The target is a PqqD family protein from Xanthomonadaceae.

Target sequence: MTVTTQSVTLASKVVASDDVLMQAVGDEVVLLDLASERYFGLDPVGTRIWELLPEREDLAAIHLALCDEFAAEPSRIEQDLLSLVQTLSEAGLVKVA

Starting binder sequence: QSLRERLLEKAAKKFRELAENAKSPNVRRLAREALEKVEKGENNRLIPIIFALIEGKSEEKQDKILRKGLEYVDGKISNKEVLSFIKRQ

Structure prediction before any mutation:
Amino acid sequence: MTVTTQSVTLASKVVASDDVLMQAVGDEVVLLDLASERYFGLDPVGTRIWELLPEREDLAAIHLALCDEFAAEPSRIEQDLLSLVQTLSEAGLVKVA
Amino acid sequence: QSLRERLLEKAAKKFRELAENAKSPNVRRLAREALEKVEKGENNRLIPIIFALIEGKSEEKQDKILRKGLEYVDGKISNKEVLSFIKRQ
């Protein structure tokens, strides 16, 4: 099979799956996929990425917002953003176009 | 210790607090029953979310949320029904 070898890039547009909730549970922040009842933990940067998904057109716009909010190097922020989105996509929590 | 285990521990702590301290006898009873379900390990996938939903709520809302969660654990309502309820909270 070959298949799609689609990589997540800054040009990608990303939408949260409909039945995924972000919920604070004590001092943890988690995504809950209500359909599968699976949990995925988020740190503060991951939490901001999730919050920005419905607010920005693509990952480039999210990257710019993260660079404005966090002091880390822009290339490192990009790397972390793309890695998280890839992980969320593989877990079925987001859809990537 | 897994994320699920950490979340269940937090839920148990909150249910114990309510069982001991809530003003409503109904909330105390429901919280005690919920704590028993956590300790028995029964259908605990949604219990951390039920815990999160009761934080910051009035005791009237805590009563409703605990009751719905226990109905689910007891098999009285479907996954779809309880998930719909959770989404409205």

All structures and outcomes described here were predicted by a structural model and have not been verified by measurement.

## Mutant 1

L46I/A52Q altered helix 3 of the binder, where Leu46 grazed target Tyr39 and Ala52 rested on target Val25. The prediction was that the pair weakened binding, so the starting design remained the current lead. Ile46 met target Leu34, and Gln52 lay along target Gln23, Ala24 and Val25, hydrogen-bonding to the Gly26 backbone. Binder Ile49 lost target Tyr39, perhaps because the longer glutamine changed how the helix sat.

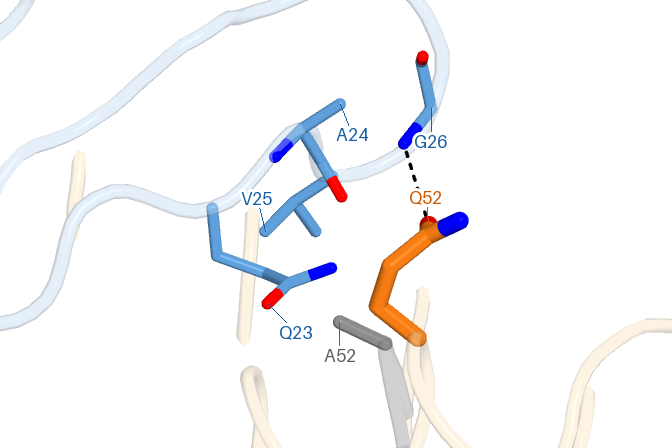
A52Q, with the old side chain in gray, the new in orange, and target Gln23, Ala24, Val25 and Gly26 in blue. These views use one predicted model apiece and draw its polar contacts as dashes; the discussion ignores those that don't recur across predictions.

## Mutant 2

L3N/K10M/R45W changed helix 1 and a loop. Leu3 had touched target Val30, Tyr39 and Phe40, while Lys10 and the loop's Arg45 formed salt bridges with target Asp27 and Glu37, respectively. With these mutations, the binder was predicted to bind far less avidly. No reliable pose emerged, plausibly because a hydrophobic anchor and charge pairing disappeared together.

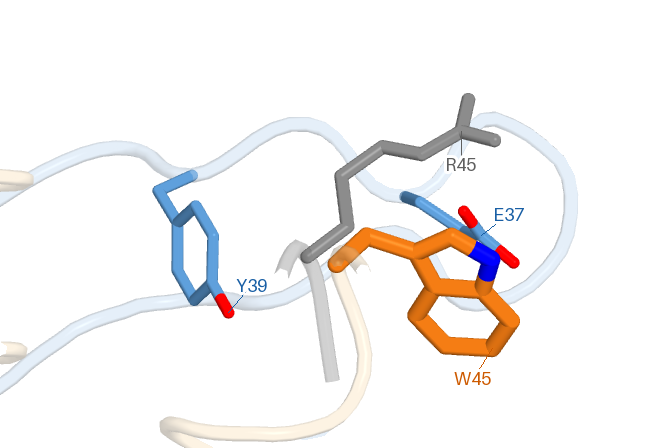
R45W laid onto the earlier design's pose, beside target Glu37 and Tyr39.

## Mutant 3

L46K/I49A/N79R spanned helices 3 and 5. Leu46 and Asn79 had only brushed target Tyr39 and Glu37, respectively, whereas Ile49 lay against target Gln23, Leu32 and Tyr39. The combination was computed to be favorable for binding and became the current lead. In a shifted pose, Lys46 met target Glu37, Ala49 met target Leu34, and Arg79 formed a salt bridge with target Asp19. The smaller alanine may have let the binder resettle with its new positive charges near acidic partners.

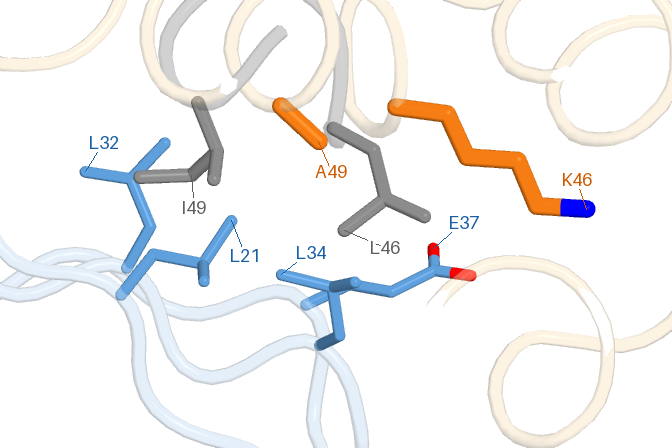
I49A and L46K near target Leu21, Leu32, Leu34 and Glu37, with the old binder laid onto the new pose.

## Mutant 4

R4F/L53W replaced Arg4 in helix 1, which touched target Tyr39, and Leu53 in helix 3, which touched target Leu21. For predicted binding, the pair was beneficial, and it was carried forward. Phe4 stayed on target Tyr39, Trp53 spanned target Leu21 and Leu34, and Lys46 gained a salt bridge with target Glu37. The aromatic rings probably covered these nonpolar surfaces more fully.

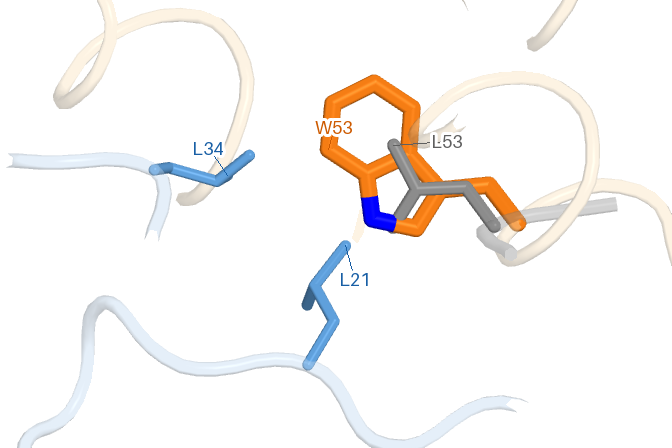
L53W beside target Leu21 and Leu34.

## Mutant 5

K46E/E55R reversed the charges of Lys46, paired with target Glu37, and the loop residue Glu55, hydrogen-bonded to target Gln23. The model suggested that this greatly weakened binding, and the current lead stood. The binder could not be placed with confidence; repulsion between Glu46 and target Glu37 was one plausible cause.

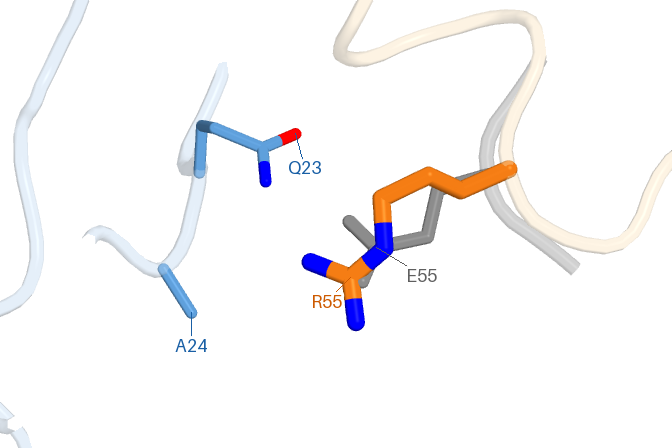
E55R beside target Gln23 and Ala24.

## Mutant 6

F4D/F51R/E55D changed Phe4, on target Tyr39, along with Phe51 of helix 3 and Glu55, both on target Gln23. The resulting binder was expected to bind far less avidly than the current lead. Asp4 hydrogen-bonded to target Tyr39, but Arg51 scarcely reached target Gln23, and Asp55 made no lasting contact. A new hydrogen bond apparently could not repay the loss of aromatic surface and of glutamate's reach.

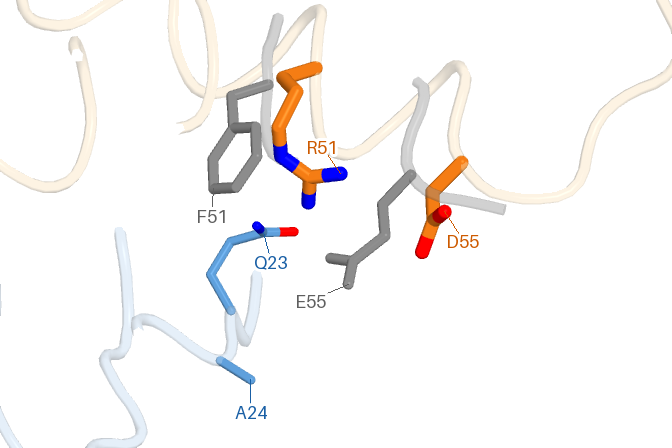
F51R and E55D beside target Gln23 and Ala24.

## Mutant 7

P48A/R79K/L83F altered Pro48 of helix 3, on target Tyr39, and two helix 5 residues: Arg79, on target Asp19, Leu34 and Ala35, and Leu83, on target Leu34. The set was predicted to be highly unfavorable for binding and was dropped. No dependable pose was available to explain why. Since lysine preserved the charge, side-chain shape or proline's rigidity may have mattered.

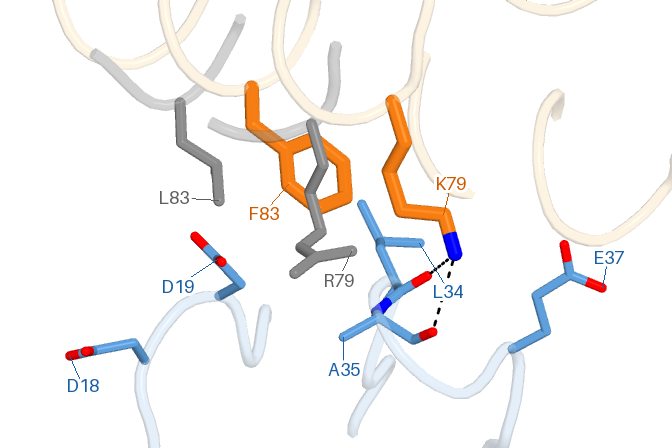
R79K and L83F near target Asp19, Leu34 and Ala35.

## Mutant 8

L7I/R79H/L83Y changed the same helix 5 pair, beside target Asp19 and Leu34, plus Leu7 of helix 1, which touched target Val25, Leu32 and Tyr39. For modelled binding, this was harmful, and the current lead stayed. Ile7 lost target Leu32, while Tyr83 spread over target Asp19, Leu21 and Leu34. His79 hydrogen-bonded to target Asp19, probably an incomplete substitute for a salt bridge, as histidine is usually uncharged.

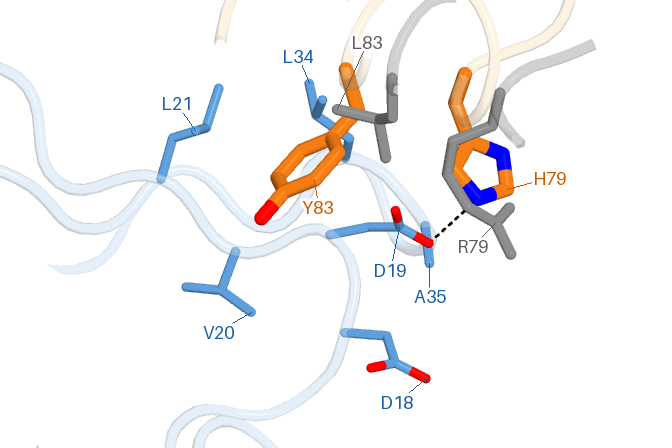
R79H and L83Y near target Asp19, Leu21, Leu34 and Ala35.

## Mutant 9

L3S/K46I/L83I replaced Leu3, on target Tyr39 and Phe40; Lys46, paired with target Glu37; and Leu83, on target Leu34. The prediction was much weaker binding than the current lead's. Both isoleucines touched target Leu34, but Ser3 only skimmed target Val30 and Gly41. Losing the leucine's packing and the lysine's charge likely outweighed anything the isoleucines supplied.

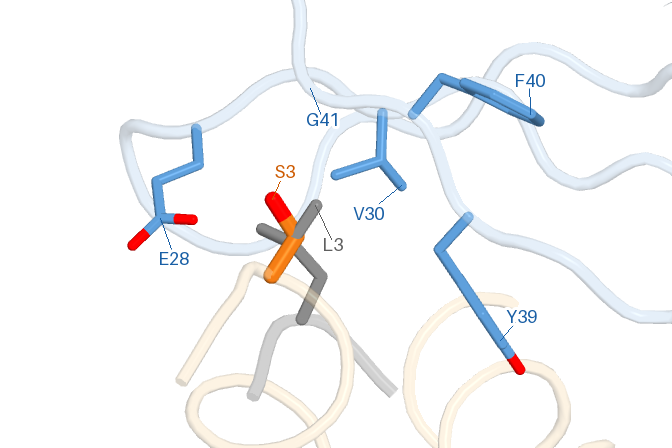
L3S near target Val30, Tyr39, Phe40 and Gly41.

## Mutant 10

L7A/R45V/A52F changed Leu7, on target Val25, Leu32 and Tyr39; Arg45, hydrogen-bonded to target Glu37 and Tyr39; and Ala52, on target Gln23. With this set, the binder was computed to bind far less avidly than the current lead. The pose shifted, Ala7 kept only target Tyr39, and Val45 made contact without the hydrogen bonds. Phe52 reached target Leu21, Met22, Gln23 and Leu32, but its bulk may have displaced the binder.

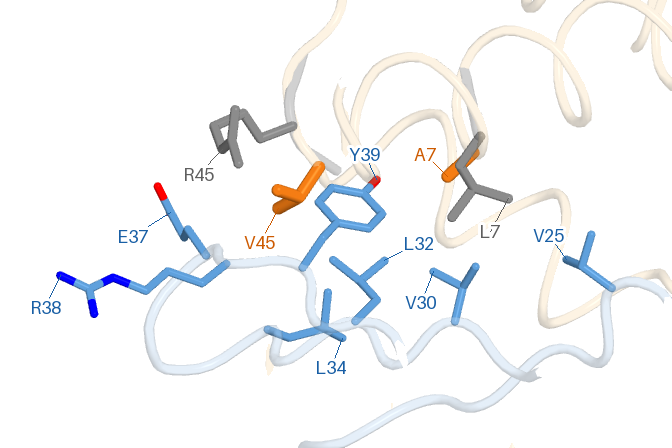
R45V and L7A near target Val25, Leu32, Glu37 and Tyr39.

## Mutant 11

F4N/K46H replaced Phe4, against target Tyr39, and Lys46, salt-bridged to target Glu37. The pair was strongly unfavorable for predicted binding and was not kept. Asn4 hardly reached the tyrosine, and His46 touched the glutamate without a salt bridge. Although binder Arg45 took up that charge pairing, it lost other contacts and apparently could not compensate.

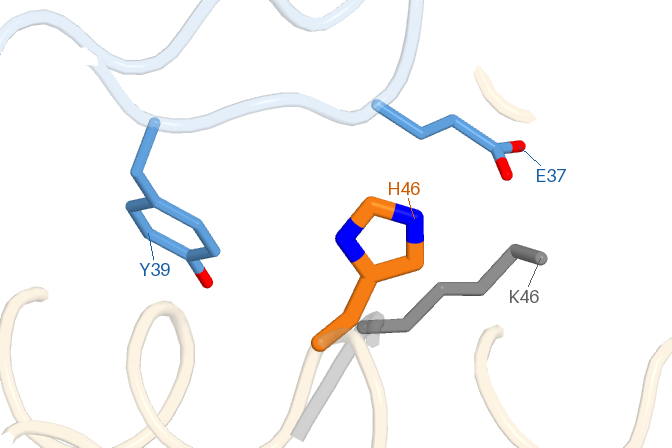
K46H beside target Glu37 and Tyr39, with the old binder laid onto the new pose.

## Mutant 12

K23E/K80E reversed two binder charges, in a loop and in helix 5, neither in steady contact with the target. For computed binding, the change was essentially inconsequential, and the current lead was retained. Neither glutamate engaged the target, suggesting that charge mattered mainly where it faced a partner.

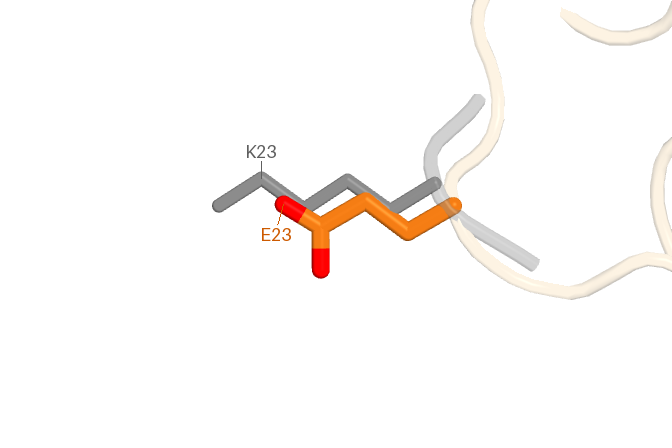
K23E, with no target residue close enough to be drawn.

## Mutant 13

F4Y/R79E altered Phe4, on target Tyr39, and Arg79, paired with target Asp19. The model indicated that this sharply weakened binding relative to the current lead. Tyr4 preserved the aromatic contact, whereas Glu79 lost the salt bridge and merely grazed target Leu34 and Ala35. Repulsion from the aspartate seemed the likelier cause, though the mutations were not tested separately.

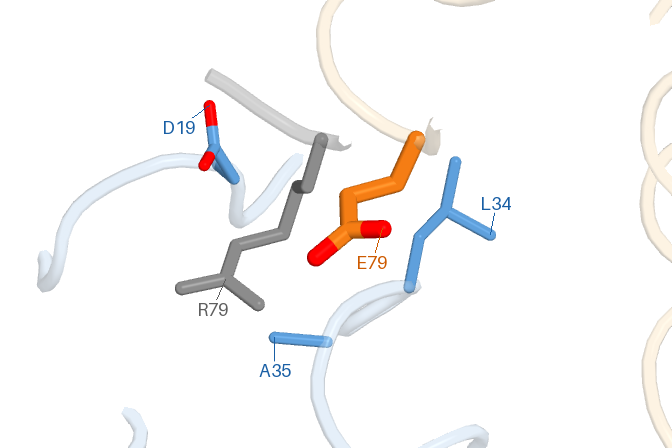
R79E beside target Asp19, Leu34 and Ala35.

## Mutant 14

R6T/K46F replaced Arg6 of helix 1 and Lys46, salt-bridged to target Glu28 and Glu37, respectively. With these mutations, the binder was expected to bind less avidly, and the current lead held. Thr6 scarcely reached target Glu28, while Phe46 settled on target Leu32 and Leu34. That nonpolar contact may have repaid only part of the lost charge pairing.

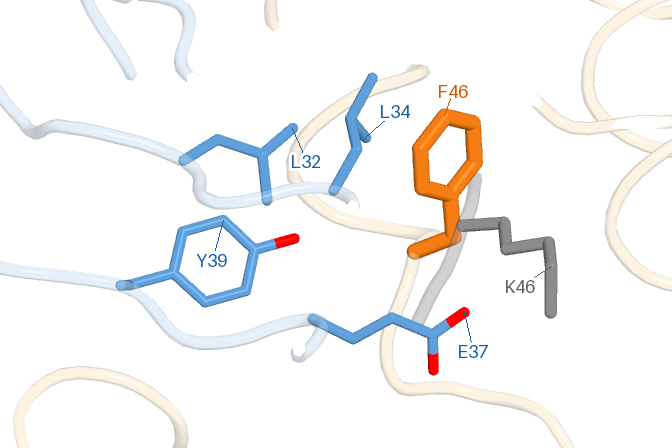
K46F near target Leu32, Leu34, Glu37 and Tyr39.

## Mutant 15

Y72W/S84K changed Tyr72 in helix 4, which brushed target Leu34, and Ser84 in helix 5, which had no steady target partner. The pair was predicted to be favorable for binding and became the current lead. Trp72 rested against target Leu34, while Lys84 remained unengaged. Elsewhere, binder Lys10 paired with target Glu28, and Ala49 gained a backbone hydrogen bond to target Tyr39, though Leu7 lost some packing. The larger ring plausibly helped, but an indirect contribution from Lys84 could not be excluded.

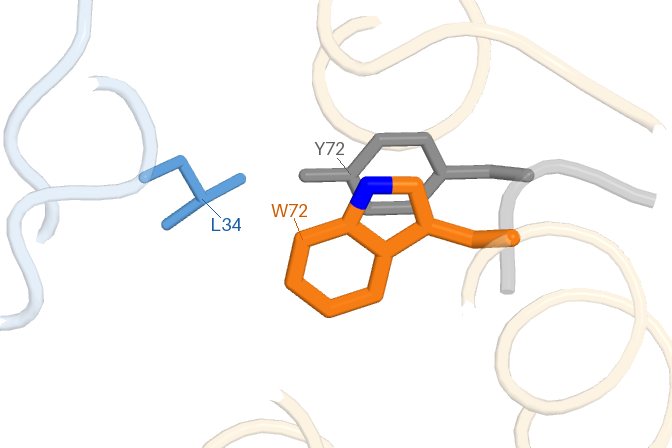
Y72W beside target Leu34.

## Mutant 16

A49L/R79M/L83K replaced Ala49, backbone-bonded to target Tyr39; Arg79, paired with target Asp19; and Leu83, on target Leu21 and Leu34. For predicted binding, the set was very harmful and was discarded. Leu49 touched target Leu32 instead, Met79 kept only target Leu34, and Lys83 made little contact. Binder Trp53 also lost much of its packing, so crowding by Leu49 may have compounded the missing salt bridge.

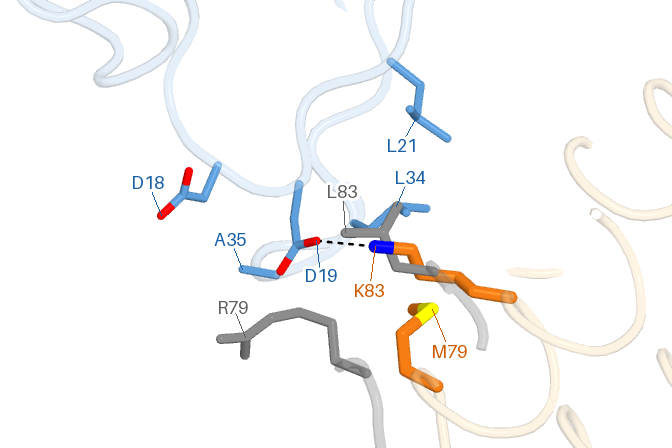
R79M and L83K near target Asp19, Leu21, Leu34 and Ala35.

## Mutant 17

P25E/W53M/W72Y changed Pro25 in helix 2, which made no steady target contact; Trp53, on target Leu21, Gln23, Leu32 and Leu34; and Trp72, on target Leu34. The prediction was that this weakened binding, leaving the current lead in place. Glu25 found no partner and Tyr72 still touched target Leu34, but Met53 retained only target Leu21. The slender methionine probably could not cover the patch as tryptophan had.

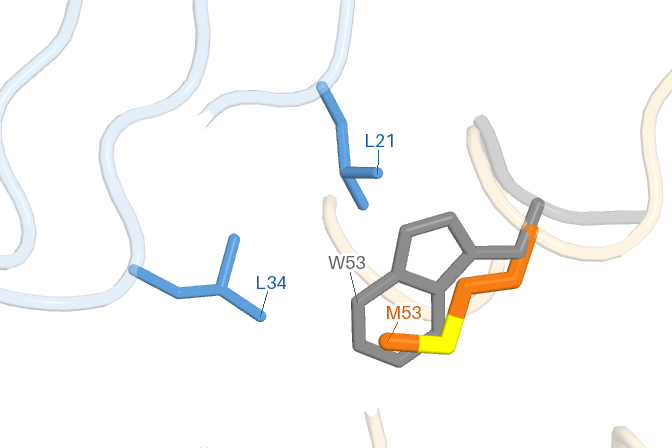
W53M beside target Leu21 and Leu34, with the old binder laid onto the new pose.

## The final design and what the predictions favor

Mutant 15 was the best design overall, carrying R4F/L46K/I49A/L53W/Y72W/N79R/S84K. It was predicted to bind far better than the starting design, with a confidently modelled interface.

Final binder sequence: QSLFERLLEKAAKKFRELAENAKSPNVRRLAREALEKVEKGENNRKIPAIFAWIEGKSEEKQDKILRKGLEWVDGKISRKEVLKFIKRQ

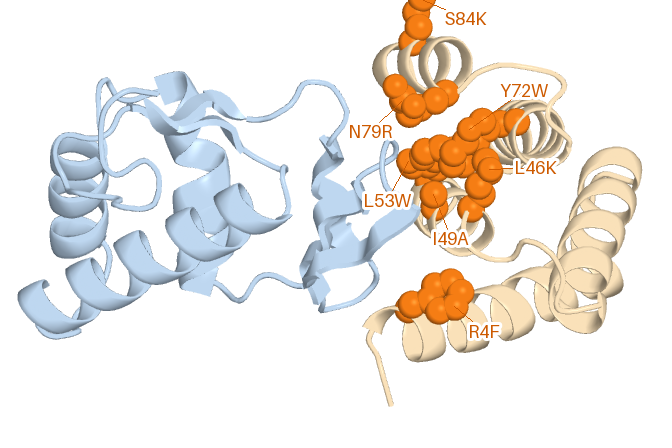
The final complex, with the target in pale blue, the binder in pale orange, and side chains that differ from the start as orange spheres.

The predictions favor a binder that covers two nonpolar areas of the target. Around target Tyr39, they favor hydrophobic side chains such as binder Leu3, Phe4, Leu7 and Pro48. Over target Leu21, Leu32 and Leu34, they favor the broad rings of binder Trp53 and Trp72, supported by Leu83. Alanines at binder positions 49 and 52 appear to leave room for this fit, with Phe51 resting on target Val25.

They also favor positive charges opposite the target's acidic residues: binder Arg6 and Lys10 at target Glu28, Lys46 at target Glu37, and Arg79 at target Asp19, with Arg45 hydrogen-bonding along the target strand that carries Glu37 and Tyr39. Because mutations always came in groups, these individual roles remain inferences. The predictions argue against acidic or uncharged replacements at binder positions 46 and 79, small polar residues at 3 and 4, added bulk at 49 and 52, and a smaller side chain at 53.